Replacements in an antibody Fv modelled against a DUF2188 domain-containing protein

Target, a DUF2188 domain-containing protein from Telmatospirillum: MPASDWKTITTDDYAADGISTVERAEFGRSTVDIFPCPQNKGKWKYVIDGKVWGWSDDRESAMRDAEVNGWDSEANTLYGRHMRP

Starting heavy (HC) and light (LC) variable domains, each numbered sequentially: VH: DVQLQESGPSLVKPSQTLSLTCSVTGDSIRRGGWSWIRKFPGNRLEYMGFVALSGNTEYNPSLKSRISITRDTSKNQYYLDLNSVTTEDTATYYCANRQLDYWGQGTLVTVSA VL: DIVLTQSPATLSVTPGNSVSLSCRASQSVSKSLHWYQQKSHESPRLLIKYASESVSGIPSRFSGSGSGTDFTLSINSVETEDFGMYFCQQNYAFPPTFGGGTKLEIK

Computed backbone of the complex, before any changes:
């Protein structure tokens, strides 16, 4: 995987929290967003397929943890397991 | 089929460190995140913290100066250390995965002088 | 911290009847609200994830609804094995927090 597949995206998906831009990446069938967590100063939140998944103390850690959990998501594992010989 | 099992002492004296082990089978702990939760007498549940894939830890601010969660991926185990315990730390301690859909059986730890 | 308030504290029901349990959040948790059952001397068991998503191995009589601050767990035709404690839990903000629980008991 390239180390920098992340893009800055404008979205209204998190407007209720005052978030208008996120870092977004795709890992297989999953979409992952990371952004500074509005509820926890100094933390980064990561969201996988619209579901809050976790938090990290910095952007780099959030990217690493979110990527692994993105590949291990239900979209990538449940569907693939049912379809594999 | 992930299984988790807590182990450690059932009795700890005040001011000591409470140390517990969670042994995980059916998945590698280097994947995802792994949590500790406790249940006090009176049915109050408290999320204590987790350790993530990166080794990153996130602790409940109520415990931040006293808690440490570590892991040993070669043994597929992760650990809780809670320093300077008082009788208010008496609880049943659970290990669980990040999503809280797999839980251990829980272990009662009593803190008593 | 996000406070989850469950009501009622205790709910007495005759088996066969249907019930609804309430969880209210002190601020929006979107759909990041989950329901657990805990029977005496057991660990919590996940019943419903993300407000309304089913969990493998959980009877279909359990269902969930809601978004934001108001959430409901519904049990259609309560069975004797359903008696115990029920907790809601949010993972929208750190730390994740739990409600105080509703005890479901036989009438």
């Amino acid at each position: 995987m390239p180390a920098s597949d992340w893009k800055t995206i404008t979205t209204d998906d998190y407007a209720a929290d005052g978030i208008s831009t996120v870092e977004r990446a795709e890992f297989g069938r999953s979409t992952v967003d990371i952004f500074p967590c509005p509820q926890n100063k100094g933390k980064w939140k990561y969201v996988i397929d619209g579901k809050v998944w976790g938090w990290s103390d910095d952007r780099e850690s959030a990217m690493r943890d979110a990527e692994v959990n993105g590949w291990d998501s239900e979209a990538n594992t449940l569907y693939g397991r049912h379809m594999r010989p | 089929d992930v299984q988790l099992q807590e182990s450690g002492p059932s009795l700890v004296k005040p001011s000591q460190t409470l140390s517990l082990t969670c042994s995980v089978t059916g998945d590698s702990i280097r994947r995802g995140g792994w949590s500790w939760i406790r249940k006090f007498p009176g049915n109050r549940l408290e999320y204590m913290g987790f350790v993530a894939l990166s080794g990153n830890t996130e602790y409940n601010p109520s415990l931040k100066s006293r808690i440490s969660i570590t892991r040993d991926t070669s043994k597929n185990q992760y650990y809780l250390d809670l320093n300077s315990v008082t009788t208010e730390d008496t609880a049943t301690y659970y290990c669980a995965n990040r999503q809280l859909d797999y839980w251990g059986q829980g272990t009662l730890v009593t803190v008593s002088a | 911290d996000i406070v989850l308030t469950q009501s009622p504290a205790t709910l007495s029901v005759t088996p066969g009847n249907s019930v609804s349990l309430s969880c209210r959040a002190s601020q929006s948790v979107s759909k990041s609200l989950h329901w657990y059952q805990q029977k005496s001397h057991e660990s919590p068991r996940l019943l419903i994830k993300y407000a309304s998503e089913s969990v493998s191995g959980i009877p279909s009589r359990f269902s969930g609804s809601g978004s934001g601050t108001d959430f409901t767990l519904s049990i259609n035709s309560v069975e004797t094995e359903d008696f115990g404690m029920y907790f809601c839990q949010q993972n929208y903000a750190f730390p994740p927090t739990f409600g105080g629980g509703t005890k479901l008991e036989i009438k």

All structures and effects on binding reported here came from computation, not experiment.

Trial 1. HC Ser54Asp + LC Tyr92Val + LC Ala93Met + LC Phe94Pro was predicted to bind far more weakly than the parent sequence, initially the starting design. No reliable complex emerged. HC Ser54 had hydrogen-bonded to target Asp65, which aspartate might repel. In CDR-L3, Tyr92 had hydrogen-bonded to target Asp17, Ala93 had rested on target Gln39, and Phe94 on target Lys43 and Trp55.

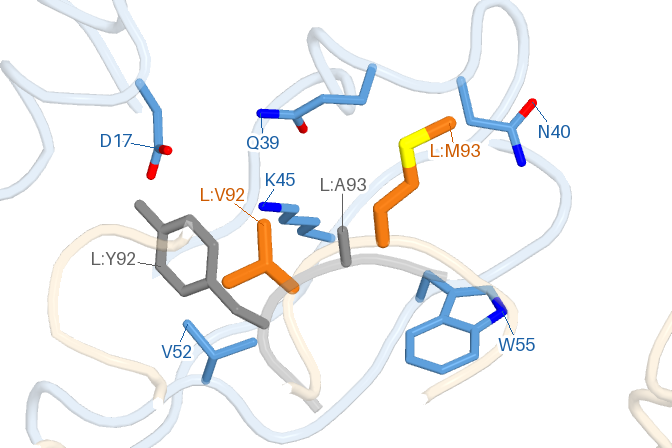
LC Tyr92Val and Ala93Met near target Asp17, Gln39 and Lys45, with old side chains gray, new ones orange and target residues blue. Only one of the repeated predictions is pictured each time, with dashes for its possible hydrogen bonds; the text follows the consensus of the predictions, so the two can differ.

Trial 2. For HC Gly32Glu + HC Ser54Gln, the predicted outcome was much looser binding. The variant could not be placed with confidence. Gly32 (CDR-H1) had grazed target Asn69 and Ser54 (CDR-H2) had bonded to target Asp65, so longer side chains may have fitted poorly against this helix.

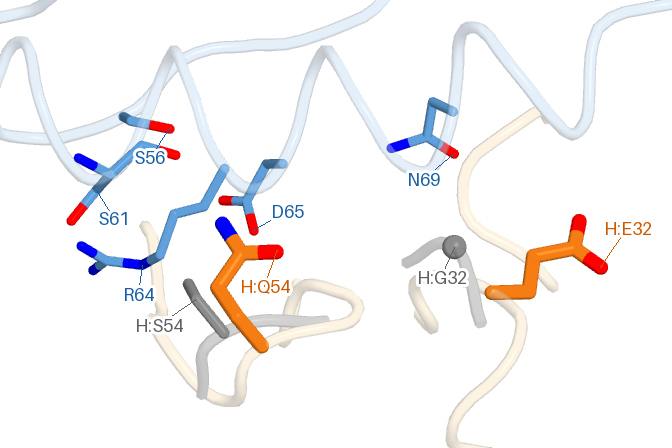
HC Ser54Gln and Gly32Glu, overlaid on the parent pose near target Asp65 and Asn69.

Trial 3. The prediction for HC Arg98Thr + LC Tyr50Lys was a steep fall in binding. The pose was unresolved. Arg98 (CDR-H3) had lain against target Trp53 and Trp55, bonding to the former's backbone, which threonine might not reach. Tyr50 (CDR-L2) had packed against target Lys51, where lysine would bring like charges together.

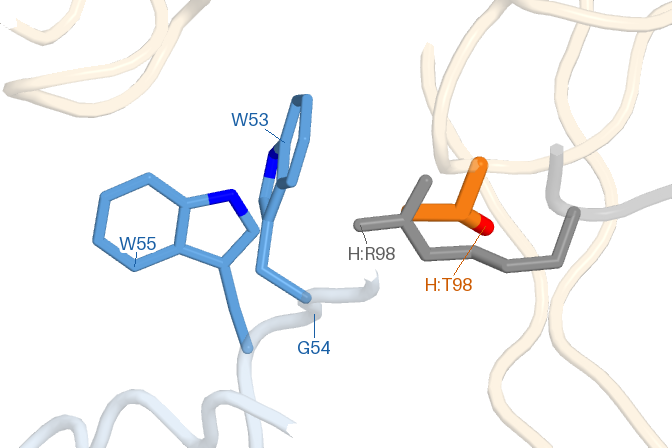
HC Arg98Thr near target Trp53 and Trp55.

Trial 4. HC Gly32Ile + LC Ser32Leu + LC Asn91Glu + LC Pro96Thr was expected to show far weaker binding. No dependable pose was found. LC Asn91 had hydrogen-bonded to the target Val52 backbone, and LC Pro96 had rested on target Trp55. Both small residues at position 32 had skimmed the target, so crowding was also possible.

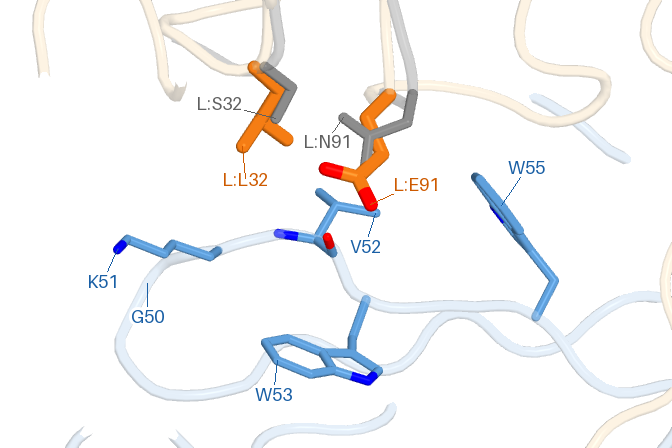
LC Asn91Glu and Ser32Leu, overlaid on the parent pose near target Val52 and Trp53.

Trial 5. HC Glu58Gln + LC Tyr92Asn was predicted to bind more tightly and became the parent sequence. Glu58 (CDR-H2) had formed a salt bridge with target Lys43 but sat near the like charge of target Asp57. Neutral glutamine hydrogen-bonded to both and stayed against target Trp55, plausibly relieving repulsion. LC Asn92 gave up tyrosine's contacts with target Asp17, Gln39 and Val52 but added a hydrogen bond to target Lys45.

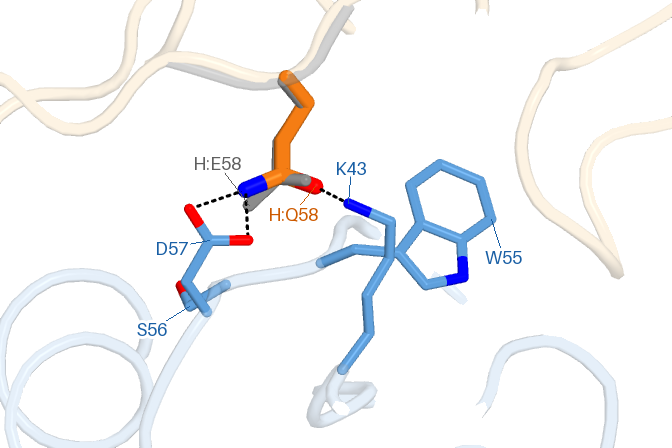
HC Glu58Gln near target Lys43, Trp55 and Asp57.

Trial 6. For HC Ser54Thr + LC Tyr50Lys + LC Asn92Asp + LC Ala93Arg, computed binding was far below that of the parent sequence. No convincing complex formed. The replaced residues had contacted target Asp65, Lys51, Lys45 and Gln39, respectively. Lysine beside target Lys51 was again a suspect, though not isolated.

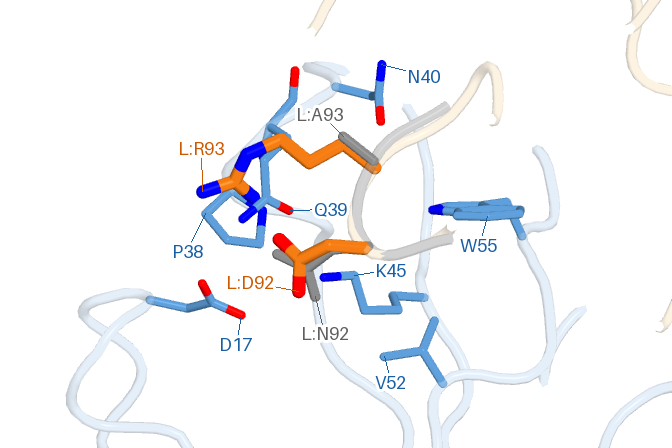
LC Asn92Asp and Ala93Arg, overlaid on the parent pose near target Gln39 and Lys45.

Trial 7. LC Ser30Thr + LC Asn92Tyr was expected to bind on par with the parent sequence, which was retained. Thr30 (CDR-L1) only brushed target Ala16. Tyr92 regained its contacts with target Asp17 and Gln39 and bonded to the target Ala16 backbone, but lost asparagine's extra bond to target Lys45. This even exchange suggested that HC Gln58 had supplied the gain in trial 5.

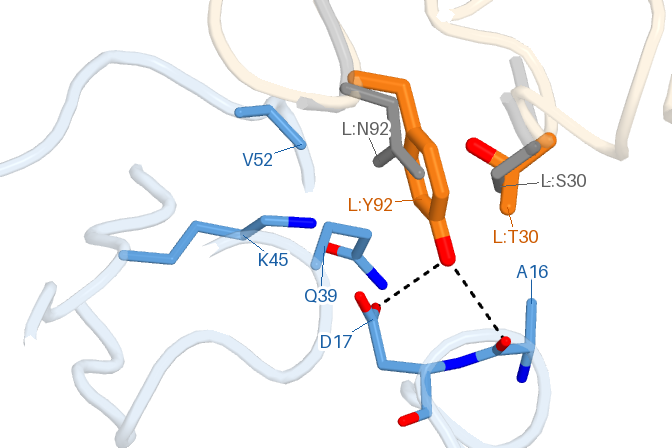
LC Asn92Tyr and Ser30Thr near target Ala16, Asp17 and Lys45.

Trial 8. The prediction for LC Asn92Ser + LC Phe94His was sharply reduced binding. Ser92 kept only its backbone bond to target Lys45. His94 preserved phenylalanine's contacts with target Asn40, Lys43 and Trp55, although a more polar ring might pack less favorably. These modest changes did not fully explain the drop.

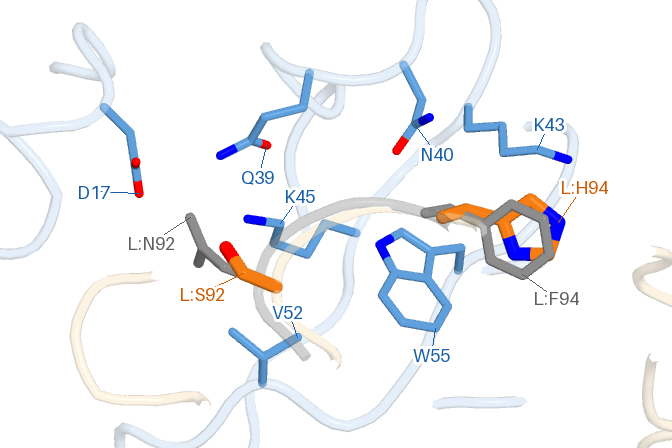
LC Asn92Ser and Phe94His near target Lys43, Lys45 and Trp55.

Trial 9. HC Gly33Ile + LC Tyr50Arg + LC Glu53Tyr + LC Pro96Thr was expected to show weaker binding. HC Ile33 gained packing against target Tyr46 and Asn69, and HC Asp27 paired with target Arg81. However, target Lys51 lost its salt bridge to LC Glu53 and now lay against a positive arginine. LC Thr96 scarcely reached target Trp55, and LC Phe94 left target Lys43. These losses apparently outweighed the gains.

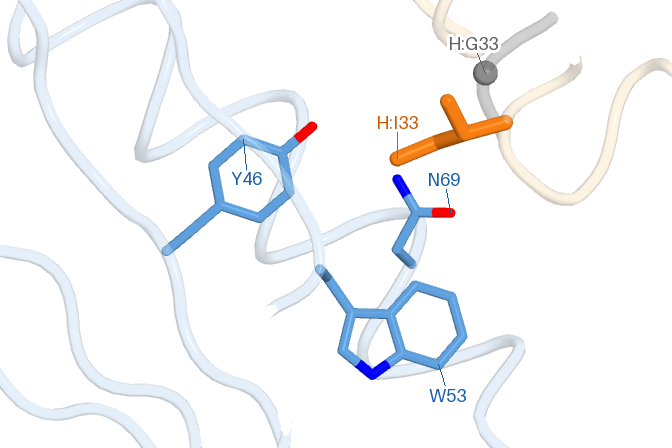
HC Gly33Ile near target Tyr46, Trp53 and Asn69.

Trial 10. HC Gly32His + HC Leu53Trp + HC Gln58His + LC Phe94Ser was predicted to bind much less tightly. HC His58 lost glutamine's hold on target Lys43, Asp57 and Trp55, a plausible cause. HC His32 gained a hydrogen bond to target Asp72, and HC Trp53 still packed against target Val68. LC Ser94 kept phenylalanine's partners but offered less nonpolar surface.

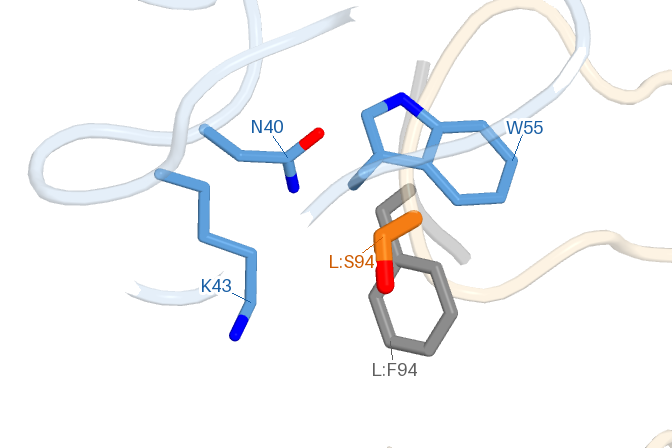
LC Phe94Ser near target Asn40, Lys43 and Trp55.

Trial 11. For HC Arg31Leu + HC Ala52Met + HC Leu53Pro + HC Ser54Phe, modelled binding matched that of the parent sequence, which was kept. Leu31 replaced a marginal contact with target Asp72 by one with target Val68. Pro53 lost leucine's packing on that valine, and position 54 lost its bond to target Asp65. In possible compensation, Met52 packed against target Asp65, and Phe54 against target Arg64 and Val68.

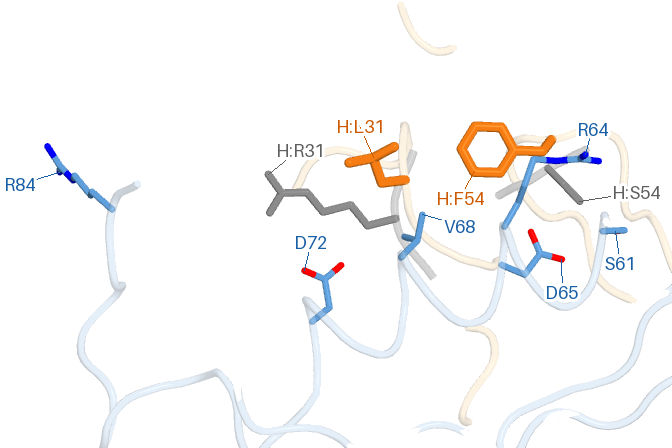
HC Ser54Phe and Arg31Leu near target Arg64, Val68 and Asp72.

Trial 12. HC Ile29Thr + HC Gly32Ala + LC Tyr50Glu + LC Asn92Tyr was predicted to bind more tightly and became the parent sequence. HC Ala32 packed against target Val68, Asn69 and Asp72, where glycine had made only glancing contact, while HC Thr29 brushed target Asp72 and Thr77. LC Glu50 kept the packing against target Lys51 and offered a complementary charge, though no salt bridge appeared. LC Tyr92 again engaged target Asp17 and Gln39, but trial 7 suggested that the gain lay elsewhere.

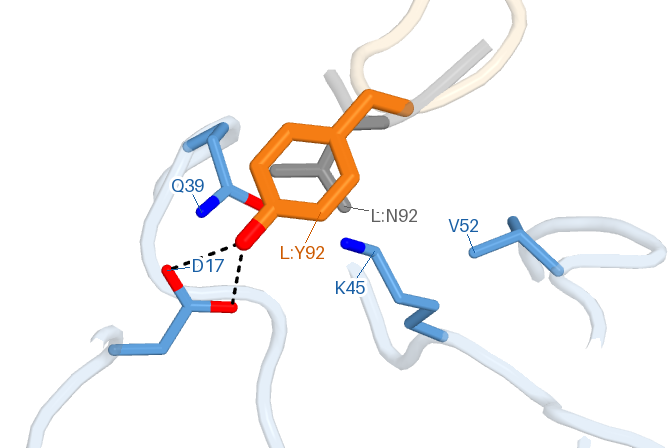
LC Asn92Tyr near target Asp17, Gln39 and Lys45.

Trial 13. The prediction for HC Asp27Asn + HC Asn56Arg + LC Tyr92Ile + LC Phe94Trp was a large decline in binding. The model settled on no pose. The replacements removed the charge that paired HC Asp27 with target Arg81, and the side chains at HC 56 and LC 92 that had bonded to target Asp65 and Asp17. Tryptophan may also have crowded target Lys43 and Trp55.

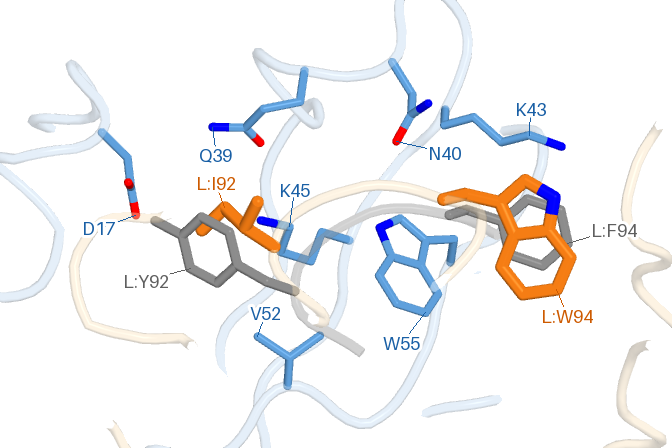
LC Tyr92Ile and Phe94Trp near target Asp17, Lys43 and Trp55.

Trial 14. HC Ser54Thr + HC Arg98Gln was expected to show stronger binding and became the parent sequence. Thr54 kept the hydroxyl bond to target Asp65 and added packing against target Arg64. Arg98 had by then merely rested on target Trp53, whereas glutamine's amide hydrogen-bonded to that residue's backbone and to target Tyr46. LC Tyr92 also gained bonds to the target backbone at Ala16 and Asp17.

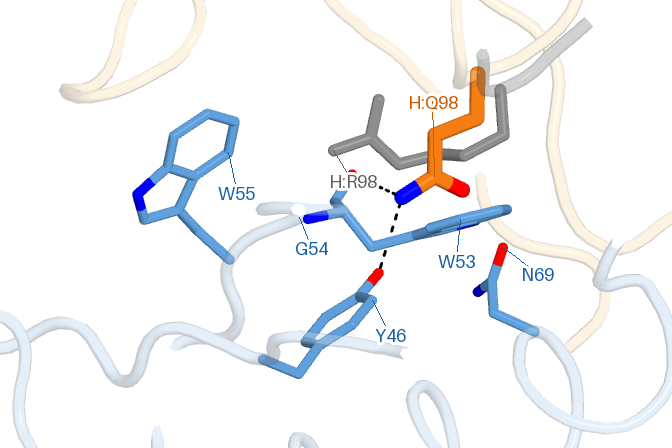
HC Arg98Gln near target Tyr46 and Trp53.

Trial 15. HC Thr54Arg + LC Ser30Lys + LC Asn91Ala + LC Phe94Pro was predicted to bind far less tightly. No trustworthy pose remained. HC Arg54 would lie near target Arg64, LC Ala91 lacked the amide that had bonded to target Val52, and LC Pro94 lacked the aromatic ring beside target Trp55. LC Ser30 had only grazed target Ala16.

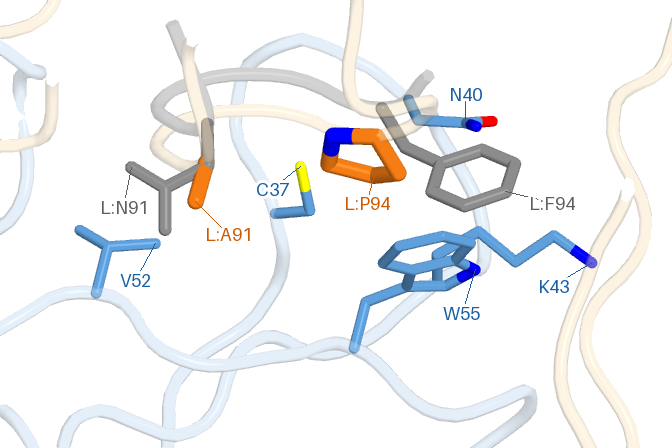
LC Phe94Pro and Asn91Ala near target Asn40, Val52 and Trp55.

The best design, from trial 14, was predicted to bind far more strongly than the start, with a confidently modelled interface. It carried HC Ile29Thr + HC Gly32Ala + HC Ser54Thr + HC Glu58Gln + HC Arg98Gln + LC Tyr50Glu.

Final sequence: VH: DVQLQESGPSLVKPSQTLSLTCSVTGDSTRRAGWSWIRKFPGNRLEYMGFVALTGNTQYNPSLKSRISITRDTSKNQYYLDLNSVTTEDTATYYCANQQLDYWGQGTLVTVSA VL: DIVLTQSPATLSVTPGNSVSLSCRASQSVSKSLHWYQQKSHESPRLLIKEASESVSGIPSRFSGSGSGTDFTLSINSVETEDFGMYFCQQNYAFPPTFGGGTKLEIK

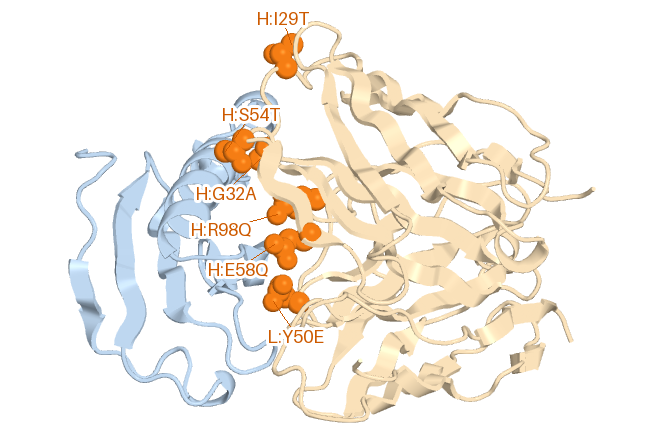
The final complex, with the target pale blue, the binder pale orange and side chains differing from the start as orange spheres.

Because replacements were always combined, individual preferences remained inferences. Along the target's strands, the predictions favored neutral amides: HC Gln58 between target Lys43 and Asp57, HC Gln98 at target Tyr46 and Trp53, and LC Asn91 at the target Val52 backbone. They favored LC Phe94 and Pro96 against target Trp55, acidic LC 50 and 53 beside target Lys51, and tyrosine or asparagine at LC 92. Against the target helix, they favored a small alanine at HC 32 and threonine at HC 54 beside target Asp65, although phenylalanine was tolerated there in one combination. The changes to avoid, each seen only in variants with weaker predicted binding, were positive charge at LC 50, residues larger than alanine at HC 32, and replacement of LC Asn91, Phe94 or Pro96.